The starting design was a nanobody directed at a DUF86 domain-containing protein from a Calditrichota bacterium.

Target sequence: MSQRNEIYVVDILHAARLVQSFLLNVDRGAFDRDIMRQSAVIHQLMVIGEAAKHISQQFKDDHPEVPWKDMAGMRDILIHAYRRINLDEVWSAAKVHVPDLIRQIEPLMPSNQ

Starting nanobody sequence: QVQLQESGGGSVQAGGSLTLSCAASGYTSSINAMGWFRQAPGKENEGVAAITSAGWIITYADSVKGRFTISRDNAKDTVYLRMNSLKPEDTAIYYCASSDGPRLTLDLELYWGQGTQVTVSS

A model of the two together, with the target as the first chain:
């Protein structure tokens, strides 16, 4: 196991927890009206996707329950679609799927985290 | 090297329901987005629904939102389209498609099924 994989796992979990905190007590309507919050959530989703792209394929194969492709796919979409960002997709990733990601990635944290 | 095989098409009365299935085989490890396009008589091909590998991104055409549901079973490499409240304008050939990326759009090189006819009579 590369210690580099452990660094990226920590990055994913930290960014995922920030997404949750940014959306605490925030409904969809409030999210749609708050460009600053949208930008903050989008940035952390990009951090998640970038970190996922750096994790080795062997590590990903060892943990198939983690949505590696969807994380990387979200980053790819957000990089190329700024003026056409679909808030339904951002909201779904951030509000519905990030909580599941946290549960899936937490067991993979290094032993001293 | 990806093959897509559709099933579940047929004829139904307006208001009825159908479920389409699309099973992928071959080099399925590269697949990300899967979903459905349709082509009605005299109309252009349009995207109906798409879903990514773990379902983080699900999209629907506006005309089917609330009536159609896409889902995916990765153990079977199969995507499903449950079509409720069918209307005559849903009559079309439905094509399964897949992409190695997260988007299912006609400007990409997609893998295609052969199509299955859905006919909704009034």
């Amino acid at each position: 196991m590369s210690q580099r994989n452990e660094i990226y796992v920590v990055d994913i979990l930290h960014a995922a927890r920030l997404v949750q905190s940014f959306l605490l007590n925030v409904d969809r309507g409030a999210f749609d009206r708050d460009i600053m919050r949208q930008s903050a959530v989008i940035h952390q989703l990009m951090v998640i996707g970038e970190a996922a792209k750096h994790i080795s394929q062997q590590f990903k194969d060892d943990h198939p329950e983690v949505p590696w492709k969807d994380m990387a796919g979200m980053r790819d979409i957000l990089i190329h679609a700024y003026r056409r960002i679909n808030l339904d997709e951002v909201w779904s990733a951030a509000k519905v799927h990030v909580p599941d990601l946290i549960r899936q990635i937490e067991p993979l944290m290094p032993s001293n985290q | 090297q990806v093959q897509l095989q559709e099933s579940g098409g047929g004829s139904v009365q307006a208001g009825g329901s159908l479920t389409l299935s699309c099973a992928a085989s071959g080099y399925t490890s590269s697949i990300n987005a899967m979903g459905w396009f349709r082509q009605a008589p005299g109309k252009e091909n349009e995207g109906v629904a798409a879903i990514t590998s773990a379902g983080w991104i699900i999209t629907y055409a506006d005309s089917v939102k609330g009536r159609f549901t896409i889902s995916r079973d990765n153990a079977k490499d199969t995507v499903y389209l449950r079509m409720n409240s069918l209307k005559p304008e849903d009559t079309a050939i439905y094509y399964c498609a897949s992409s190695d990326g997260p988007r299912l759009t006609l400007d990409l090189e997609l893998y295609w099924g052969q199509g299955t006819q859905v006919t909704v009579s009034s």

Residues are numbered sequentially along each chain, without an antibody numbering scheme. All structures and binding outcomes here were predicted by computer, and none was measured.

The nanobody sat on a mostly helical patch, with CDR2 at the centre. Its T52 and the backbone of residues 53 to 56 hydrogen-bonded to target D70, while W56 lay against target P67, D70, M71, M74, A93, H97 and L101. In CDR1, the backbones of S29 and I31 bonded to target K69. Binder I57, P102 and R103 gathered around target I77, and R103 formed a salt bridge with target E89.

Each step was compared with the baseline, the best design up to that point.

## Step 1: T52H and T59K

With T52H and T59K in CDR2, predicted affinity fell sharply. T52 had hydrogen-bonded to target D70, while T59 only grazed target E89. The variant could not be placed reliably. Histidine may fit poorly where a small hydroxyl served, but the two replacements were not tested separately.

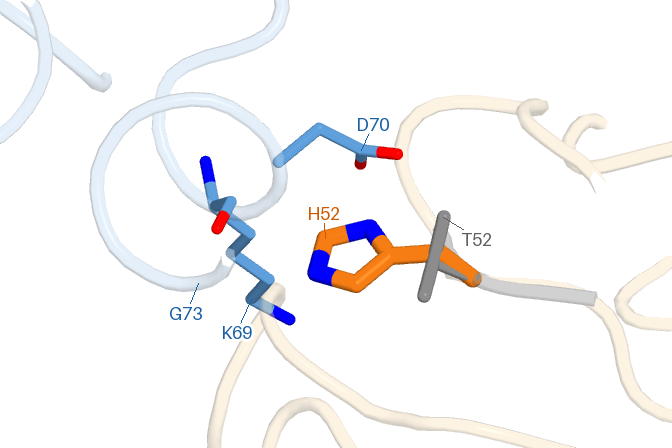
T52H overlaid on the baseline pose near target K69, D70 and G73, with the old side chain gray, the new one orange and target residues blue. Only one of the repeated predictions is pictured each time, with dashes for its possible hydrogen bonds; the text follows the consensus of the predictions, so the two can differ.

## Step 2: R103F

R103F in CDR3 was predicted to weaken binding. Arginine had rested on target I77 and paired with E89, whereas phenylalanine only brushed target D76 and H80. The uncharged ring could not make the salt bridge, which probably contributed to the loss.

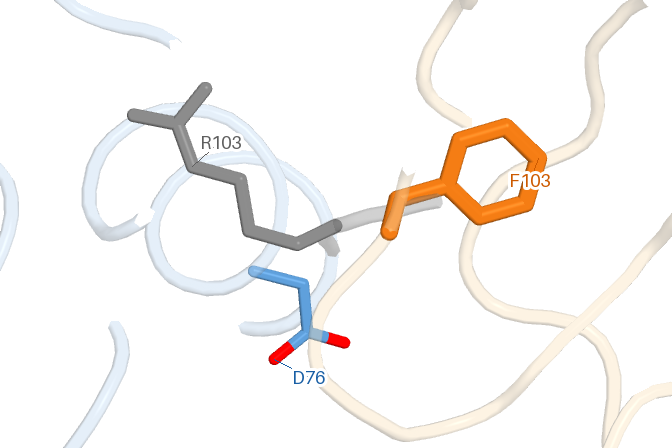
R103F near target D76, with the baseline binder overlaid on the new pose.

## Step 3: T59Y and R103V

Combining T59Y with R103V was predicted to be very damaging. No dependable pose emerged. T59 had been marginal to the interface, so the loss of arginine's reach and charge toward target E89 was the likelier cause, though this pair could not establish that.

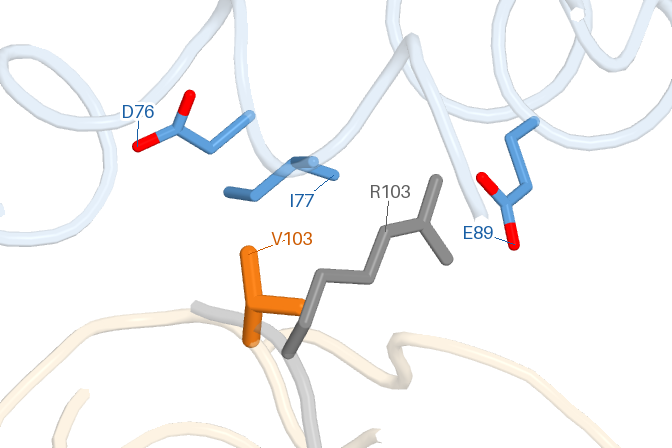
R103V with target D76, I77 and E89.

## Step 4: W56T

The CDR2 replacement W56T lowered predicted affinity steeply. Tryptophan had covered the largely nonpolar surface around target P67, M71, M74, A93 and L101. Threonine is presumably much too small to fill that space, and the variant had no convincing placement.

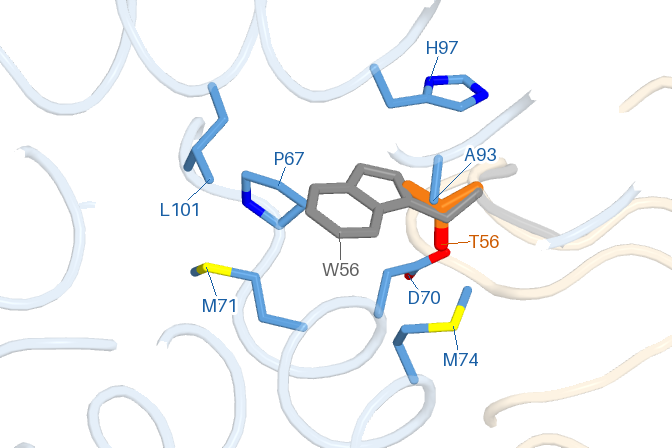
W56T overlaid on the baseline pose among target P67, M71, M74, H97 and L101.

## Step 5: S30Q and W56R

S30Q in CDR1, together with W56R, was predicted to weaken binding greatly. S30 had made only glancing contact with target K69, and the new pose was uncertain. Arginine is long, but it would put a charge where a broad ring had met nonpolar side chains, making it the stronger suspect.

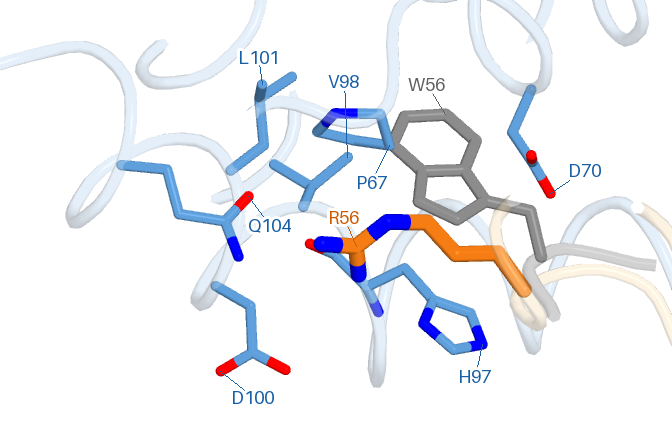
W56R overlaid on the baseline pose near target P67, D70, H97 and L101.

## Step 6: A54I

Predicted affinity dropped heavily after A54I. This CDR2 alanine had nestled against target P67 and D70, bonding to D70 through its backbone. No trustworthy pose was found with isoleucine, whose branched bulk may keep the loop from coming close enough.

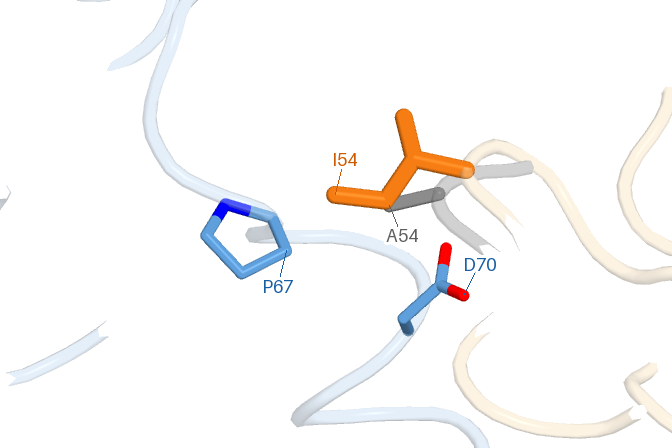
A54I beside target P67 and D70.

## Step 7: G55Q and D100P

When G55Q in CDR2 was paired with D100P in CDR3, predicted affinity rose. Q55 kept glycine's backbone hydrogen bonds to target D70 and H97, and binder residue 100 had no lasting target contact before or after. The pose shifted, and binder S53 lost its backbone bond to D70.

These contacts did not explain the gain. Proline might stiffen CDR3, but neither replacement could be credited alone. Both were carried into the new baseline.

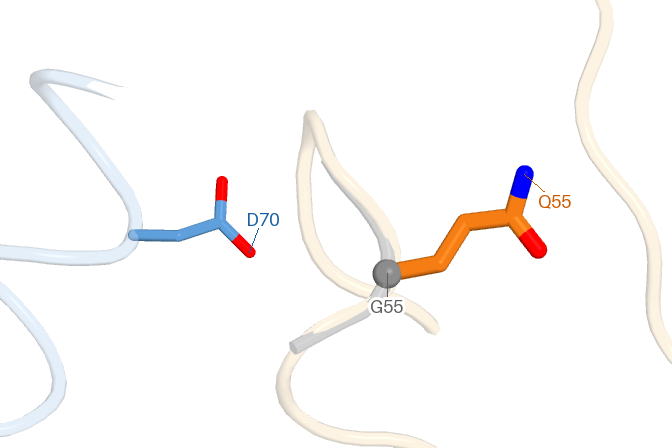
G55Q next to target D70.

## Step 8: A54P and I57V

A54P and I57V together were predicted to be strongly damaging, and the binding mode became unclear. Proline lacks a backbone NH, which could break residue 54's bond to target D70. Valine would shorten a side chain that had reached target M74, I77 and E89. Either could have been responsible.

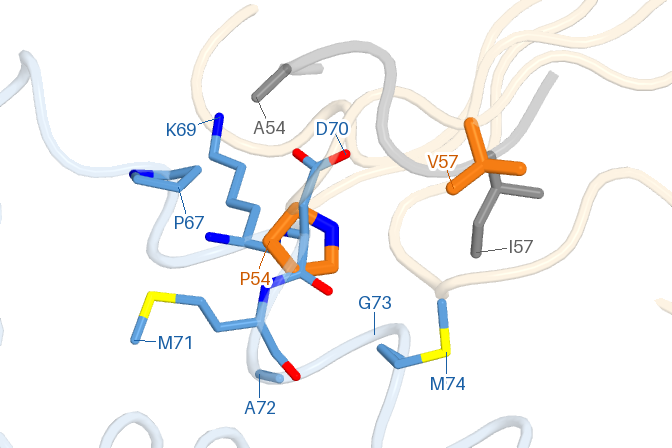
A54P and I57V overlaid on the baseline pose near target P67, D70 and M74.

## Step 9: S53D and P102Y

The pair S53D and P102Y brought a large fall in predicted affinity. D53 still lay against target K69, as serine had, but placed a negative charge near target D70. Y102 kept proline's contact with target G73 and lost the one with I77. Repulsion and poorer packing may both have played a part.

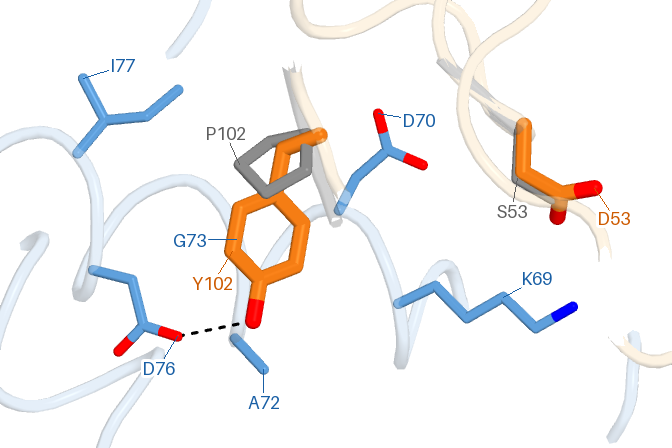
S53D and P102Y with target K69, D70, G73 and I77.

## Step 10: T52L and W56Q

Introducing T52L and W56Q was predicted to weaken binding severely. Leucine has no hydroxyl to offer target D70, and glutamine is smaller and more polar than the tryptophan that had spanned target M71, M74 and L101. With no reliable pose, their effects could not be separated.

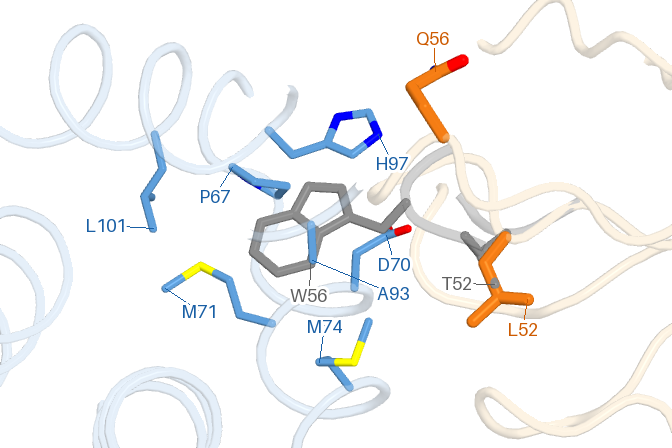
T52L and W56Q overlaid on the baseline pose near target D70, M71, M74 and L101.

## Step 11: I31L and A54L

For I31L with A54L, predicted affinity was far below the baseline. I31 had bonded to target K69 through its backbone, which leucine could in principle also do. The complex was too uncertain to interpret, but crowding by L54 near target P67 and D70 would agree with step 6.

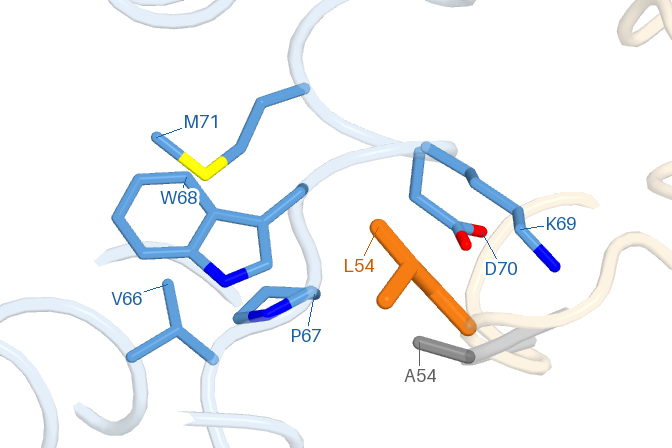
A54L overlaid on the baseline pose near target P67, K69 and D70.

## Step 12: Q55L

Q55L was predicted to be highly damaging. Glutamine, like glycine before it, had bonded to target D70 and H97 through the backbone, so lost side-chain contacts did not explain the result. The variant found no stable placement. A branched, nonpolar group may suit this turn, or the nearby charge, poorly.

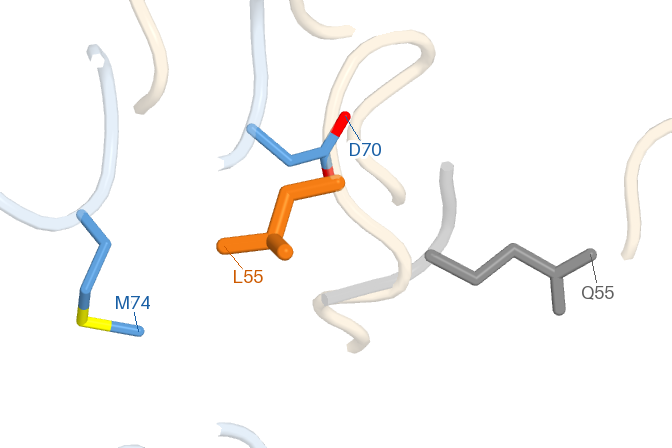
Q55L overlaid on the baseline pose near target D70 and M74.

## Step 13: W56F and P102Y

Predicted binding weakened greatly with W56F and P102Y, leaving no credible pose. Phenylalanine is aromatic but would cover less of the surface between target P67 and L101. However, Y102 had already appeared without its target I77 contact in step 9, so the loss could not be pinned on W56F.

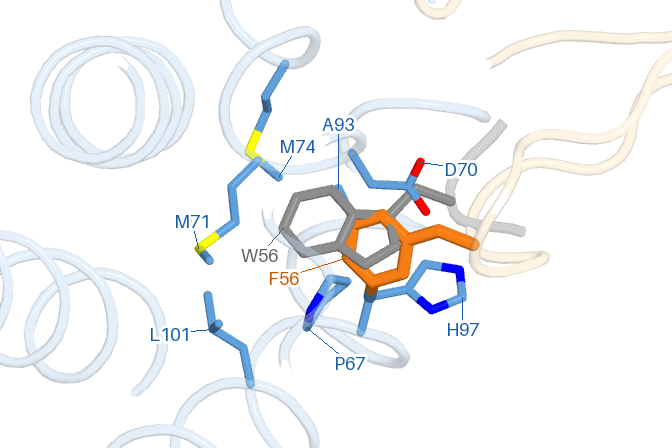
W56F among target P67, M71, M74, A93, H97 and L101.

## Step 14: I57L

I57L sent predicted affinity sharply down. Leucine still touched target I77 and E89 but no longer met M74. The two side chains are equal in size and similarly nonpolar, so the position of the branch appeared to matter.

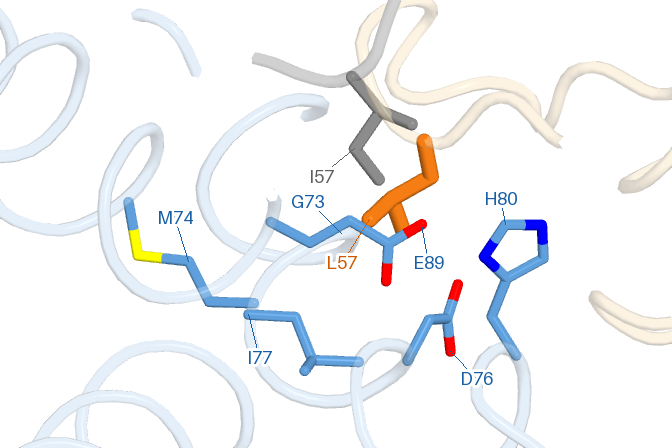
I57L with target M74, I77 and E89.

## Step 15: R103V

On its own, R103V was predicted to weaken binding drastically. Valine is short and uncharged, unable to reproduce arginine's salt bridge with target E89 and perhaps unable to reach I77. The pose was again unresolved, suggesting that this replacement was enough to account for step 3.

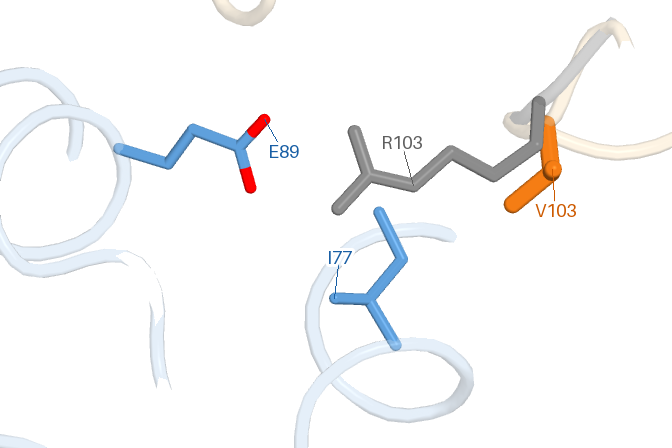
R103V overlaid on the baseline pose near target I77 and E89.

## Step 16: P102V

Making P102V cut predicted affinity by a wide margin. Valine met target D76 and I77, where proline had met G73 and I77. Binder R103 lost both its I77 contact and its E89 salt bridge, while W56 gained a backbone bond to target H97 but left A93. Proline probably held CDR3 in a shape that positioned the arginine.

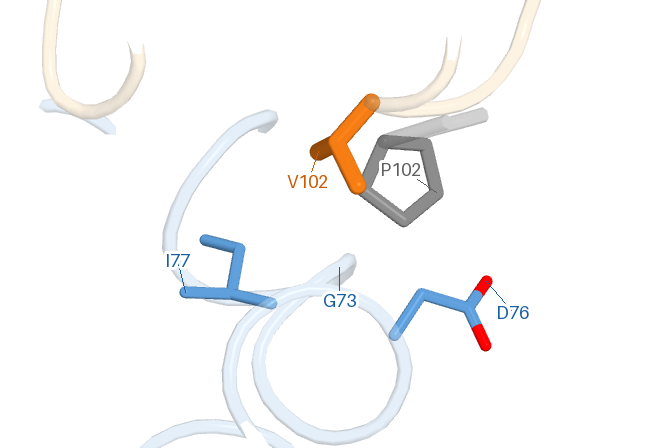
P102V with target G73, D76 and I77.

## Step 17: S53P

S53P was predicted to be advantageous. Proline rested against target K69 just as serine had, so no new contact accounted for the gain. It may have steadied CDR2 without adding charge near target D70, and the backbone bond at this position had already gone in step 7. This variant became the baseline.

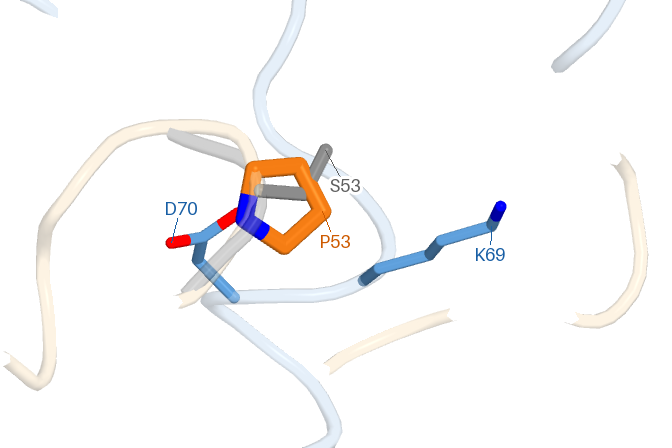
S53P beside target K69 and D70.

## Step 18: Q55G

Reverting with Q55G was predicted to be tolerated, with affinity about unchanged. Glycine made the same backbone bonds to target D70 and H97. Glutamine's side chain therefore seemed to add little, hinting that D100P mattered more in step 7, although P53 was now present too. The baseline kept Q55.

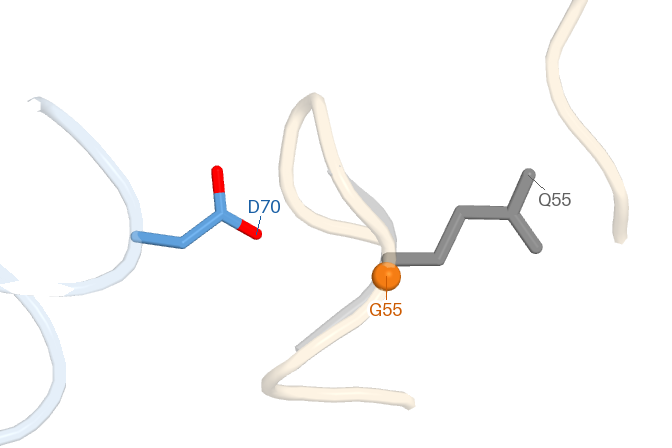
Q55G next to target D70.

## The resulting design

The best design came from step 17 and carried S53P, G55Q and D100P. It was predicted to bind much more strongly than the start, with a confidently modelled interface that kept most of the original contacts.

Final nanobody sequence: QVQLQESGGGSVQAGGSLTLSCAASGYTSSINAMGWFRQAPGKENEGVAAITPAQWIITYADSVKGRFTISRDNAKDTVYLRMNSLKPEDTAIYYCASSPGPRLTLDLELYWGQGTQVTVSS

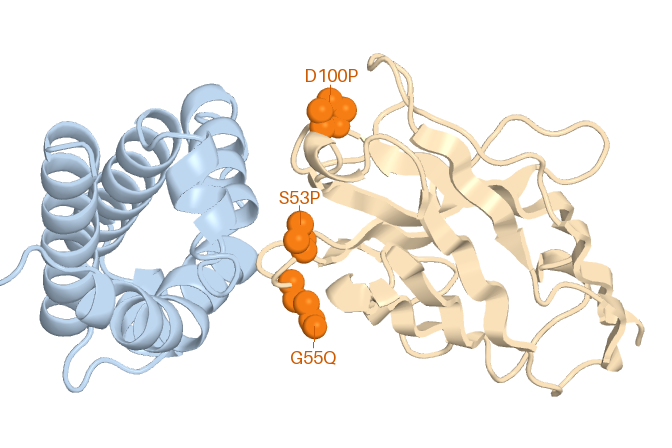
The whole final complex, with the target pale blue, the binder pale orange and side chains that differ from the start as orange spheres.

## What the target wants

The predictions favor a CDR2 that fits closely around target D70, supported by CDR1 backbone bonds to K69. On the binder, that means keeping the hydroxyl of T52, a small alanine at 54, and glycine or glutamine rather than leucine at 55. They favor tryptophan at 56 for the nonpolar patch around target M71, M74 and L101, and isoleucine at 57 to meet M74 and I77. In CDR3, they favor proline at 102 and arginine at 103 to pair with target E89.

The predicted gains came with prolines at 53 and, less certainly, 100, possibly by stiffening the loops. The predictions argue against bulk at 54, a smaller or polar residue at 56, nonpolar replacements at 103 and, more tentatively, negative charge near target D70.